# Refining a nanobody against a Pseudomonas winged helix-turn-helix protein

The target is a winged helix-turn-helix domain-containing protein from Pseudomonas, possibly just one domain of it.

Target sequence: MFGFSYADICLSALTRQVVCNARCVRLKPTGFNMLVFLMENAEQIVSRESLLFNVWGYSFDPGTKILEVQLNYLRKNLVTLQSSIVIQTIRGRGLRLYRSDVR

Starting nanobody, numbered sequentially rather than by an antibody scheme: QVQLVESGGGLVQAGGSLRLACIASGRGFEDYPMAWFRQAPGKEREFVAAISRNGVATYYGESVKGRFTISRDNAKNTVYLQMNRLKPEDTAVYFCAAIETFLLLFRDPNGAKFWGQGTQVTVSS

Here is the predicted structure of the unmutated complex.
């Protein structure tokens, strides 16, 4: 068992818990995996195709809103955690997870 | 194809420090997250630390958190493990590994894509 850290959050793979300061949420498996992959690639743009492949195992775009549903889910949980982490949509290119310097 | 060679192991007294290095040859080192594992005699291989492709996100095993620091220098195709405040329990063969994604570590902790041959670290009491 180990903790995965970036910026103000730490993840536990065993429990799928995300901790930020004194706050904690437990994510559903797909959302947890998506957050891990975005944090693994923090500060870099991750394409829709890469997310579909690495999080869902799809080598094709199913044309559904599965990515957008998980993105909204993650954003809501990051708000609940009051984390400085932002997942930014880069139109035409993908998503970028990074630390906002707002205090 | 990535070939990994570890160095920096040896004998050290408890409380001491060592710095391991893992040098990669071949293409694509920067495309892989990197990890350190260790295996003590008679025990299963244990995850030690991992670092993302660009070095900004790190994972540590609970037994080494706060004592060990993983880092990488992509210009030199090298990943490092700085080990401080060493304990006899840290005695093991340390392996460098290239992983496809951190997600695979969560699904199969021994599922690295490429492994080094290991370097022995012995911590005397």
């Amino acid at each position: 068992m180990f903790g995965f850290s970036y910026a103000d959050i730490c993840l536990s793979a065993l429990t799928r818990q995300v901790v930020c300061n004194a706050r904690c949420v437990r994510l559903k498996p797909t959302g947890f995996n998506m957050l891990v992959f975005l944090m693994e690639n923090a500060e870099q743009i991750v394409s829709r195709e890469s997310l579909l492949f690495n999080v869902w195992g799809y080598s094709f775009d199913p044309g559904t809103k599965i990515l957008e549903v998980q993105l909204n889910y993650l954003r809501k949980n990051l708000v609940t955690l009051q984390s400085s982490i932002v997942i930014q949509t880069i139109r035409g290119r993908g998503l970028r997870l990074y630390r906002s310097d707002v205090r | 194809q990535v070939q990994l060679v570890e160095s920096g192991g040896g004998l050290v007294q408890a409380g001491g420090s060592l710095r391991l290095a893992c040098i990669a040859s071949g293409r694509g080192f920067e495309d892989y997250p990197m990890a350190w594992f260790r295996q003590a005699p008679g025990k299963e291989r244990e995850f030690v630390a991992a670092i993302s492709r660009n070095g900004v996100a790190t994972y540590y095993g609970e037994s080494v958190k706060g004592r060990f620091t993983i880092s990488r220098d992509n210009a030199k195709n090298t990943v490092y493990l700085q080990m401080n405040r060493l304990k006899p329990e840290d005695t093991a063969v340390y392996f460098c590994a290239a992983i496809e994604t951190f997600l695979l570590l969560f699904r199969d902790p021994n599922g690295a894509k490429f492994w080094g041959q290991g370097t022995q670290v012995t911590v005397s009491s």

All structures and effects on binding described here come from computation, not from experiment.

## Step 1: V56L + F106M

Changing the nanobody by V56L + F106M is predicted to strengthen binding greatly. In CDR2, L56 rests against target Y6 and E43 as valine did, perhaps fitting better with its extra carbon. In CDR3, the flexible M106 keeps phenylalanine's contacts with target A13 and V36 but gives up target F32.

Elsewhere, binder K65 gains a hydrogen bond to the backbone of target F2, while binder T101 loses its bond to target E40 and binder L103 leaves target N54. Neither change can be credited alone. Both enter the template, the best design so far, on which each step is built and against which it is judged.

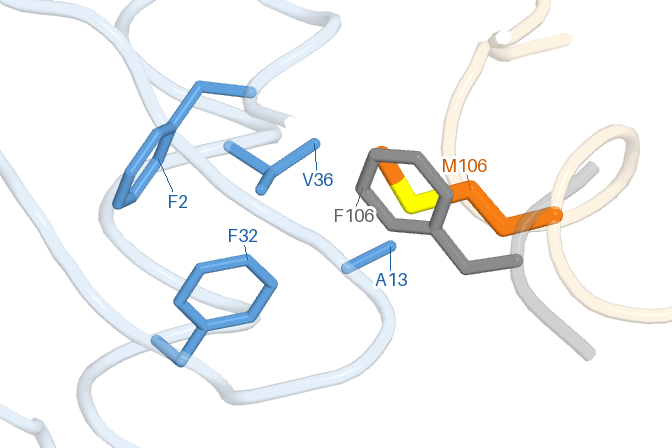
F106M is shown with the old side chain in gray, the new one in orange, and target F2, A13, F32 and V36 in blue. Only one of the repeated predictions is pictured each time, with dashes for its possible hydrogen bonds; the text counts only contacts that most of the models share.

## Step 2: N54D

N54D, in the binder's CDR2, is expected to hurt badly. Asparagine hydrogen-bonds to the backbone of target A42, in a loop, whereas aspartate bonds to target Q44 instead. Aspartate's side chain cannot donate a hydrogen bond, which may be why the backbone contact disappears. The template keeps N54.

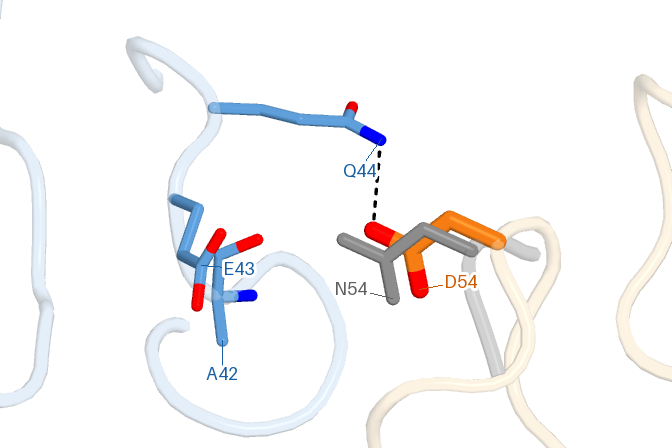
Binder N54D is shown beside target A42, E43 and Q44.

## Step 3: Y59K

With Y59K in CDR2, predicted binding is sharply reduced. Lysine still lies against target strand residues G3 and F4, but binder Y60 loses its backbone-to-backbone hydrogen bond with target G3, and binder K65 loses its hold on target F2. The flat tyrosine ring may steady this stretch in a way that a flexible, charged chain cannot. Y59 stays.

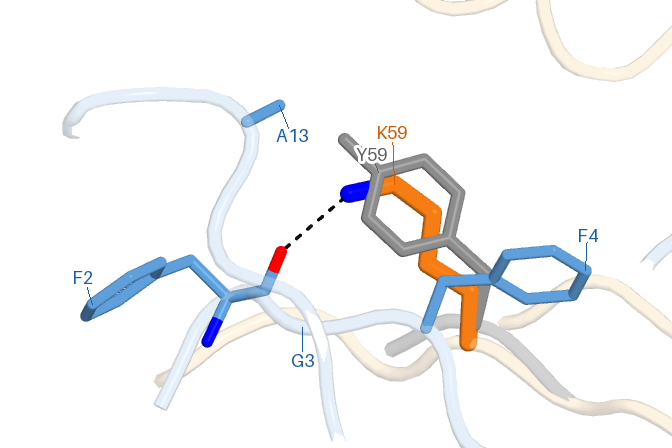
Y59K is shown with target F2, G3, F4 and A13.

## Step 4: Y59L + F102H

Y59L + F102H makes the nanobody far less likely to bind, by the model, and is discarded. In the template, Y59 covers target G3 and F4, while F102 in CDR3 meets target F4 and E40. The variant cannot be placed reliably on the target, so its contacts are unknown. Altering two partners of target F4 at once may be costly, but the effects cannot be separated.

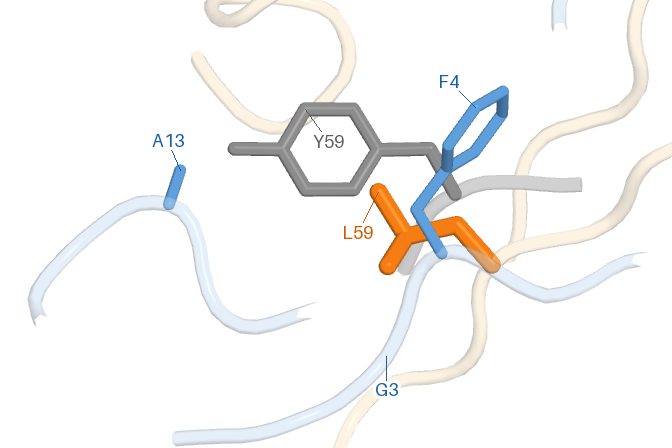
Y59L is shown with target G3, F4 and A13.

## Step 5: F102L

F102L is expected to help, and it joins the template. Leucine preserves the packing against target F4 and E40, along with the hydrogen bond from this position's backbone to target E40. The backbone of neighbouring binder L103 now bonds to that glutamate too. A smaller hydrophobic side chain plausibly lets CDR3 settle better against the target helix.

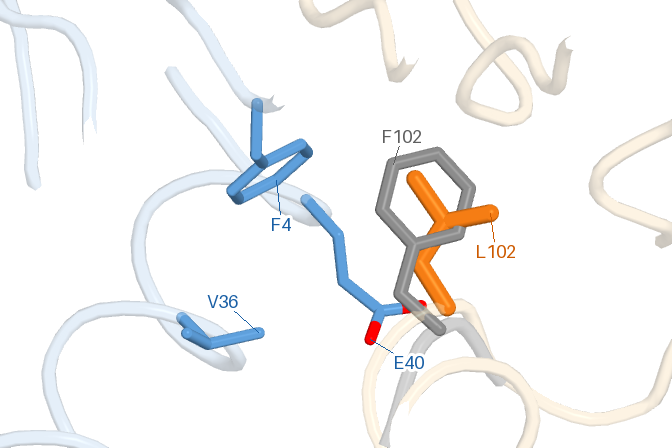
F102L is shown among target F4, V36 and E40.

## Step 6: T101S

T101S, in CDR3, is predicted to weaken binding considerably. Threonine only grazes target F37, E40 and N54, and serine grazes target E40 alone. Such light contacts hardly explain so large an effect, though threonine's branched side chain may help shape the loop. T101 is retained.

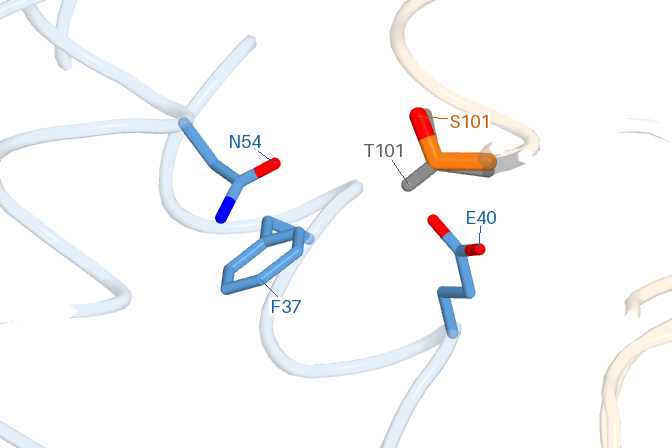
T101S is shown near target F37, E40 and N54.

## Step 7: G111S

With G111S, predicted binding is improved, and the template takes the change. Neither residue at this CDR3 position has a lasting contact with the target, so the contacts offer no explanation. Serine allows fewer backbone conformations than glycine and might make the loop less floppy.

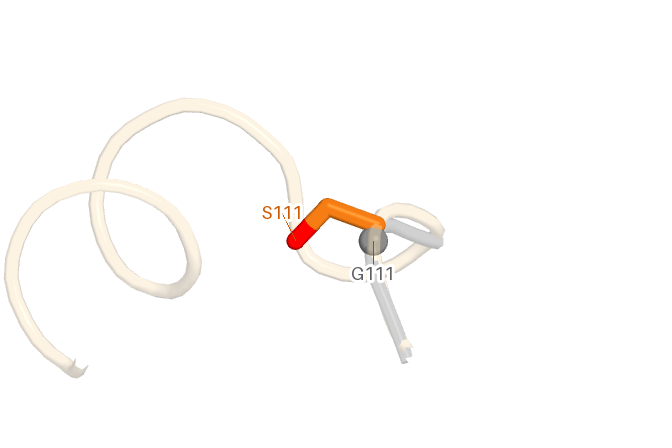
G111S is shown with no target residue close enough to draw.

## Step 8: P109K

P109K leaves predicted binding essentially unchanged. Neither proline nor lysine engages the target consistently, and this part of CDR3 seems to tolerate both added charge and added flexibility. The template keeps P109.

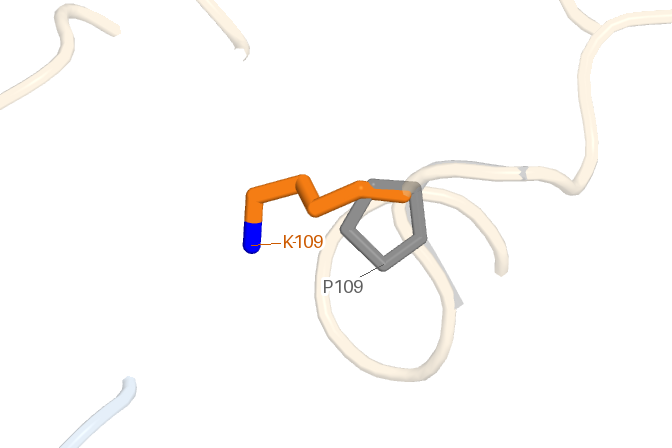
P109K is shown without any target residue in drawing range.

## Step 9: F29A + D31N

F29A + D31N is expected neither to help nor to hurt appreciably. Both positions lie in CDR1 and lack stable target contacts before and after, which may be why removing a ring and a negative charge matters so little. The pair is not adopted.

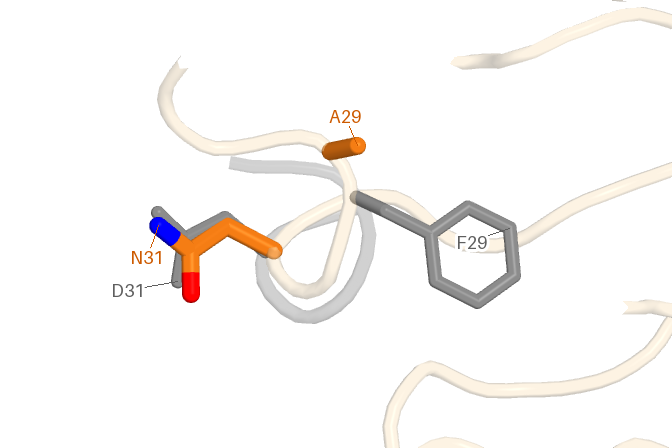
F29A + D31N is shown, with the target too distant to draw.

## Step 10: L104A

After L104A in CDR3, the nanobody is about as likely to bind as the template, by the model. Position 104 makes no persistent target contact with either side chain. Binder R107 gains hydrogen bonds to the backbones of target N54 and V55, showing that extra modelled bonds need not mean a better design. L104 stays.

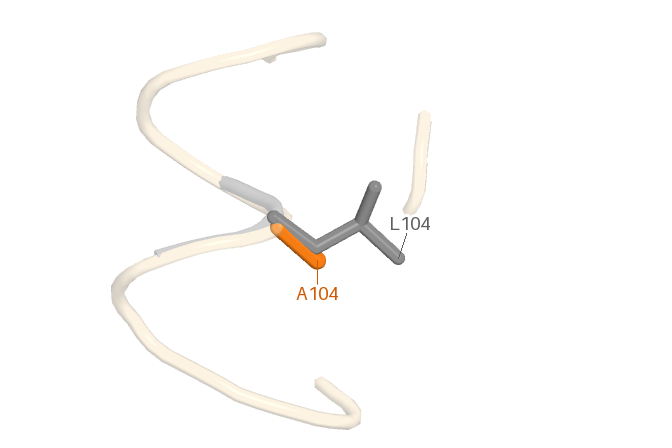
L104A is shown with no target residue near enough to include.

## Step 11: I99V + L104A

For I99V + L104A, predicted binding is about the same. Both changes trim CDR3 side chains that have no regular partner on the target. Binder R107 again bonds to the backbone of target N54, without evident benefit. Neither change is carried forward.

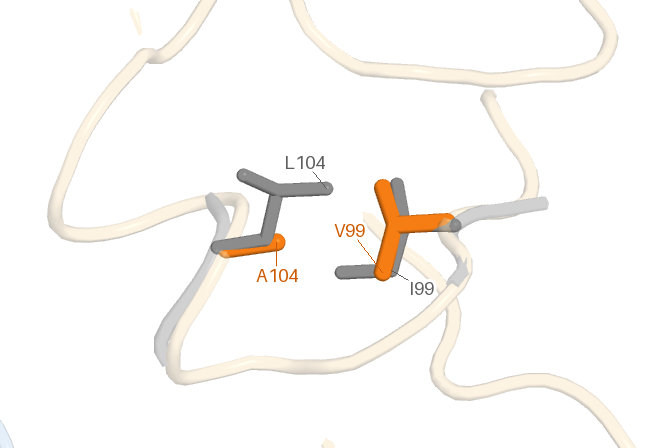
I99V + L104A is shown, with the target out of drawing range.

## Step 12: F29A

F29A alone is predicted to make little difference to binding, in agreement with step 9. Neither the ring nor the methyl group replacing it stays in touch with the target. The template keeps F29.

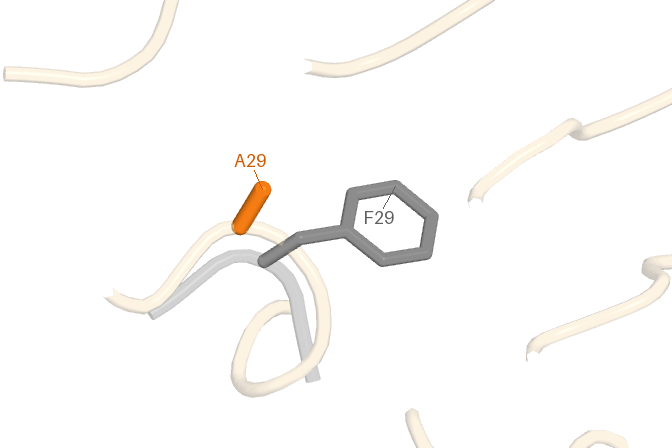
F29A is shown with no target residue close enough to draw.

## Step 13: N54I + Y59N

N54I + Y59N is expected to hurt severely and is set aside. Binder I54 leans on target Q44, but its nonpolar side chain cannot replace the hydrogen bond to target A42. Binder N59 remains against target G3 and F4 and adds a bond to the backbone of that glycine.

Although binder M106 also reaches target F32, hydrogen bonds are lost from binder T58, Y60 and K65 to target S5, G3 and F2, respectively. The grip on both the target's loop and its strand appears to suffer, and either change could contribute.

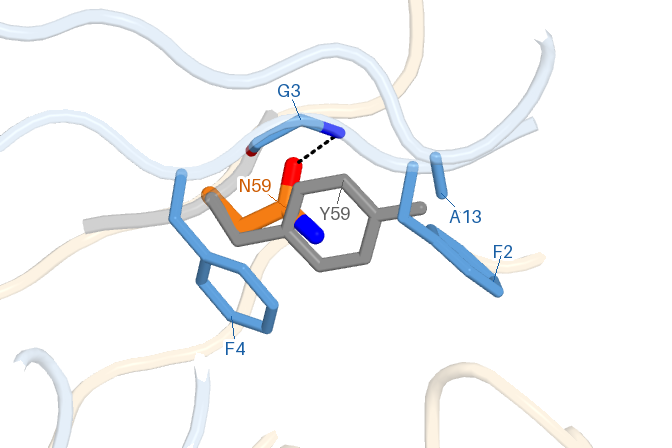
Y59N is shown with target F2, G3, F4 and A13.

## Step 14: L102F

L102F, which reverses step 5, is predicted to weaken binding markedly. Phenylalanine makes the same contacts with target F4 and E40 as leucine, but the backbone of binder L103 loses its bond to target E40. Binder L103 also replaces binder T101 against target F37. The L103 bond has now come and gone with leucine, supporting the idea that the smaller residue seats the loop better. L102 stays.

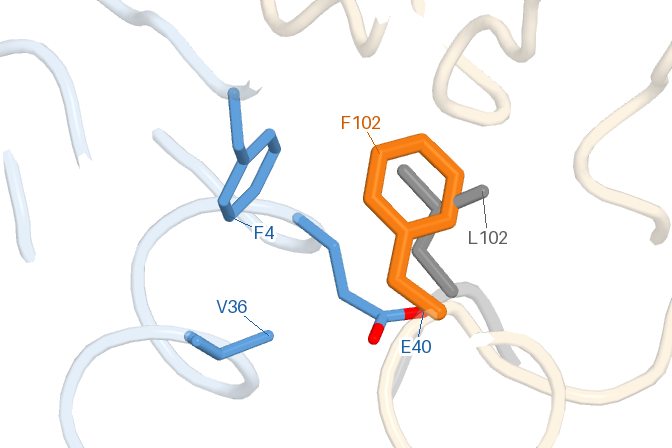
L102F is shown among target F4, V36 and E40.

## Step 15: R107L

R107L in CDR3 leaves the nanobody much less likely to bind, by the model. Arginine only brushes target N33, N54 and V55, yet with leucine no dependable bound arrangement emerges. Those faint contacts do not account for the loss, though a long polar side chain may suit the nearby asparagines or support the loop. The template keeps R107.

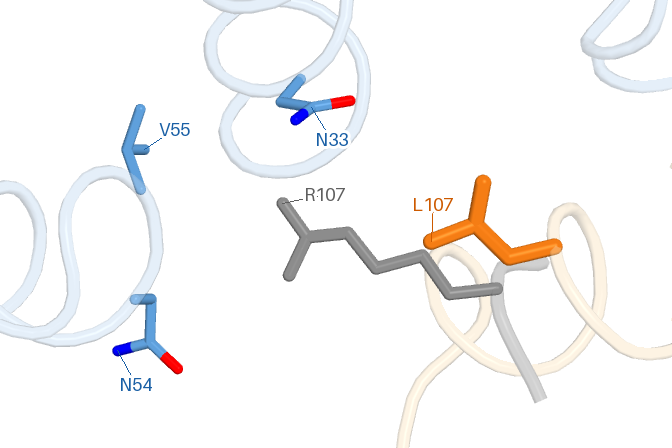
R107L is shown near target N33, N54 and V55.

## Step 16: D31N

With D31N alone, predicted binding is effectively unchanged. This CDR1 position holds no consistent target contact as either acid or amide, so its charge seems unimportant. Both halves of step 9 now look neutral separately, and D31 stays.

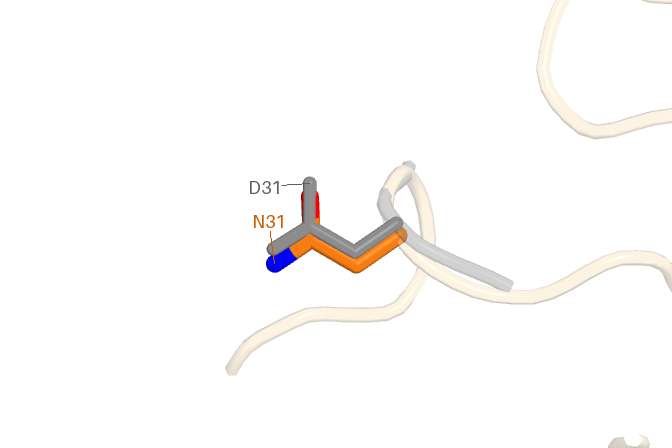
D31N is shown, with the target too far away to draw.

## Step 17: N54D + Y59N

N54D + Y59N is predicted to weaken binding greatly and is not kept. Binder D54 loses the hydrogen bond to target A42 and merely skims that region. Binder N59 contacts target F2 as well as G3 and F4, and bonds to the backbone of target G3.

Binder F47 and M106 pick up target F2 and F32, respectively. However, binder T58 and Y60 lose hydrogen bonds to target S5 and G3, and binder E62 leaves target M1. As in step 13, the new contacts apparently cannot make up for those lost.

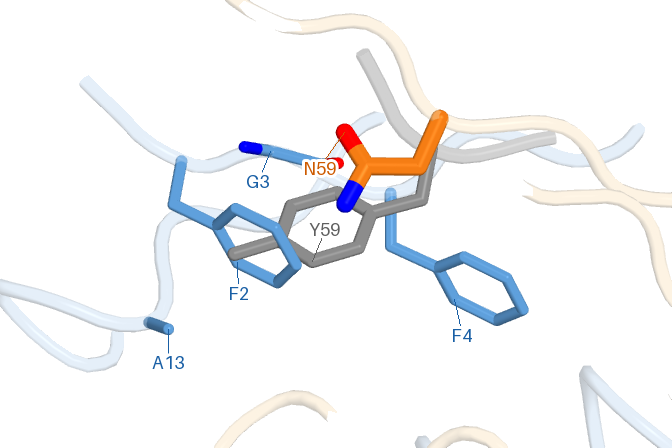
Y59N is shown beside target F2, G3, F4 and A13.

## Step 18: L56Y

L56Y is expected to hurt a great deal. Tyrosine touches target Y6 and E43 just as leucine does, but further along the binder, T58 and K65 lose hydrogen bonds to target S5 and F2, and binder E62 parts from target M1. The bulkier ring may push this whole segment out of position. The template keeps L56.

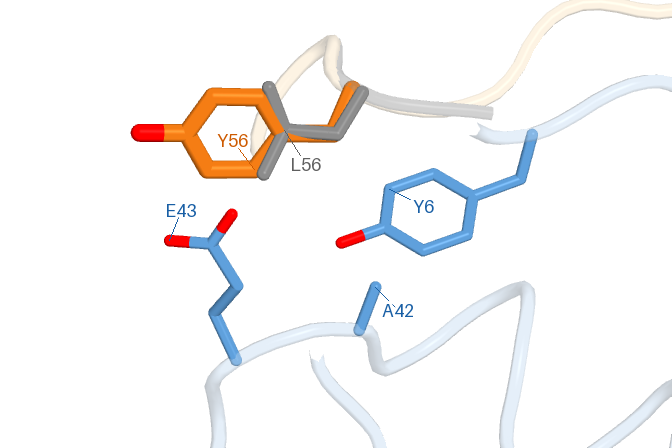
L56Y is shown with target Y6, A42 and E43.

## Step 19: Y59V

With Y59V, predicted binding is reduced, so tyrosine stays. Valine keeps target F4 but trades target G3 for M1. Binder F47 and L105 also meet target M1, while binder E62 shifts from it to target F2. Binder T58 and K65 lose hydrogen bonds to target S5 and F2. The backbone bond between binder Y60 and target G3 survives, possibly explaining why valine costs less than lysine did.

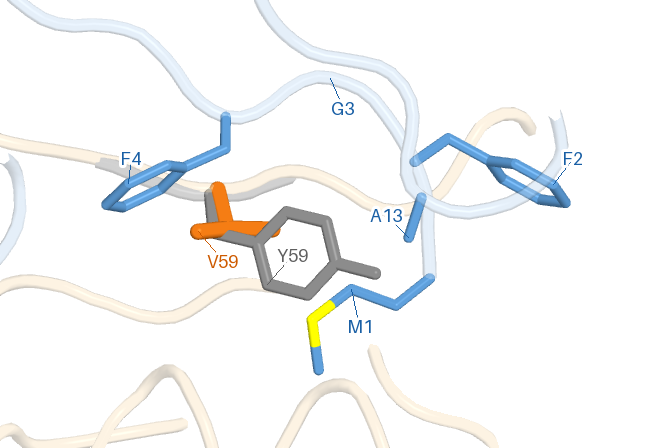
Y59V is shown with target M1, F2, G3, F4 and A13.

## The final design

The best design carries V56L + F102L + F106M + G111S, from steps 1, 5 and 7. Its predicted binding is far better than that of the starting nanobody, and its interface is modelled with confidence.

Final sequence: QVQLVESGGGLVQAGGSLRLACIASGRGFEDYPMAWFRQAPGKEREFVAAISRNGLATYYGESVKGRFTISRDNAKNTVYLQMNRLKPEDTAVYFCAAIETLLLLMRDPNSAKFWGQGTQVTVSS

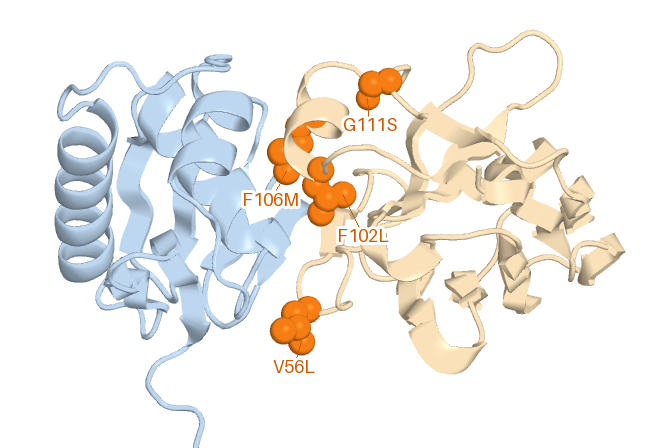
The whole final complex is shown with the target in pale blue, the binder in pale orange, and the side chains that differ from the start as orange spheres.

## What this target wants from a binder

The predictions favor a binder that lays CDR2 and the adjoining framework along the target's N-terminal strand. Binder T58 and Y60 pair backbone to backbone with target S5 and G3, and binder K65 bonds to target F2. Tyrosine is preferred at binder position 59, where every design with a replacement fares worse. Position 56 appears to suit a medium aliphatic side chain such as leucine rather than a bulky tyrosine. Position 54 favors asparagine, probably for its bond to the backbone of target A42, and aspartate is best avoided there.

In CDR3, the predictions favor leucine over phenylalanine at 102, with the backbones of binder L102 and L103 both bonding to target E40. Hydrophobic side chains cover the nearby surface, binder L103 on target N33 and V36, and binder M106 on target F4, A13 and V36, although methionine's own contribution is never isolated. Binder T101 and R107 are worth preserving despite their modest contacts, and serine is preferred to glycine at 111.

The changes tried at binder positions 29, 31, 99, 104 and 109 bring no predicted gain. The ones to be wariest of keep their own contacts while costing their neighbours hydrogen bonds to the target's strand or to target E40.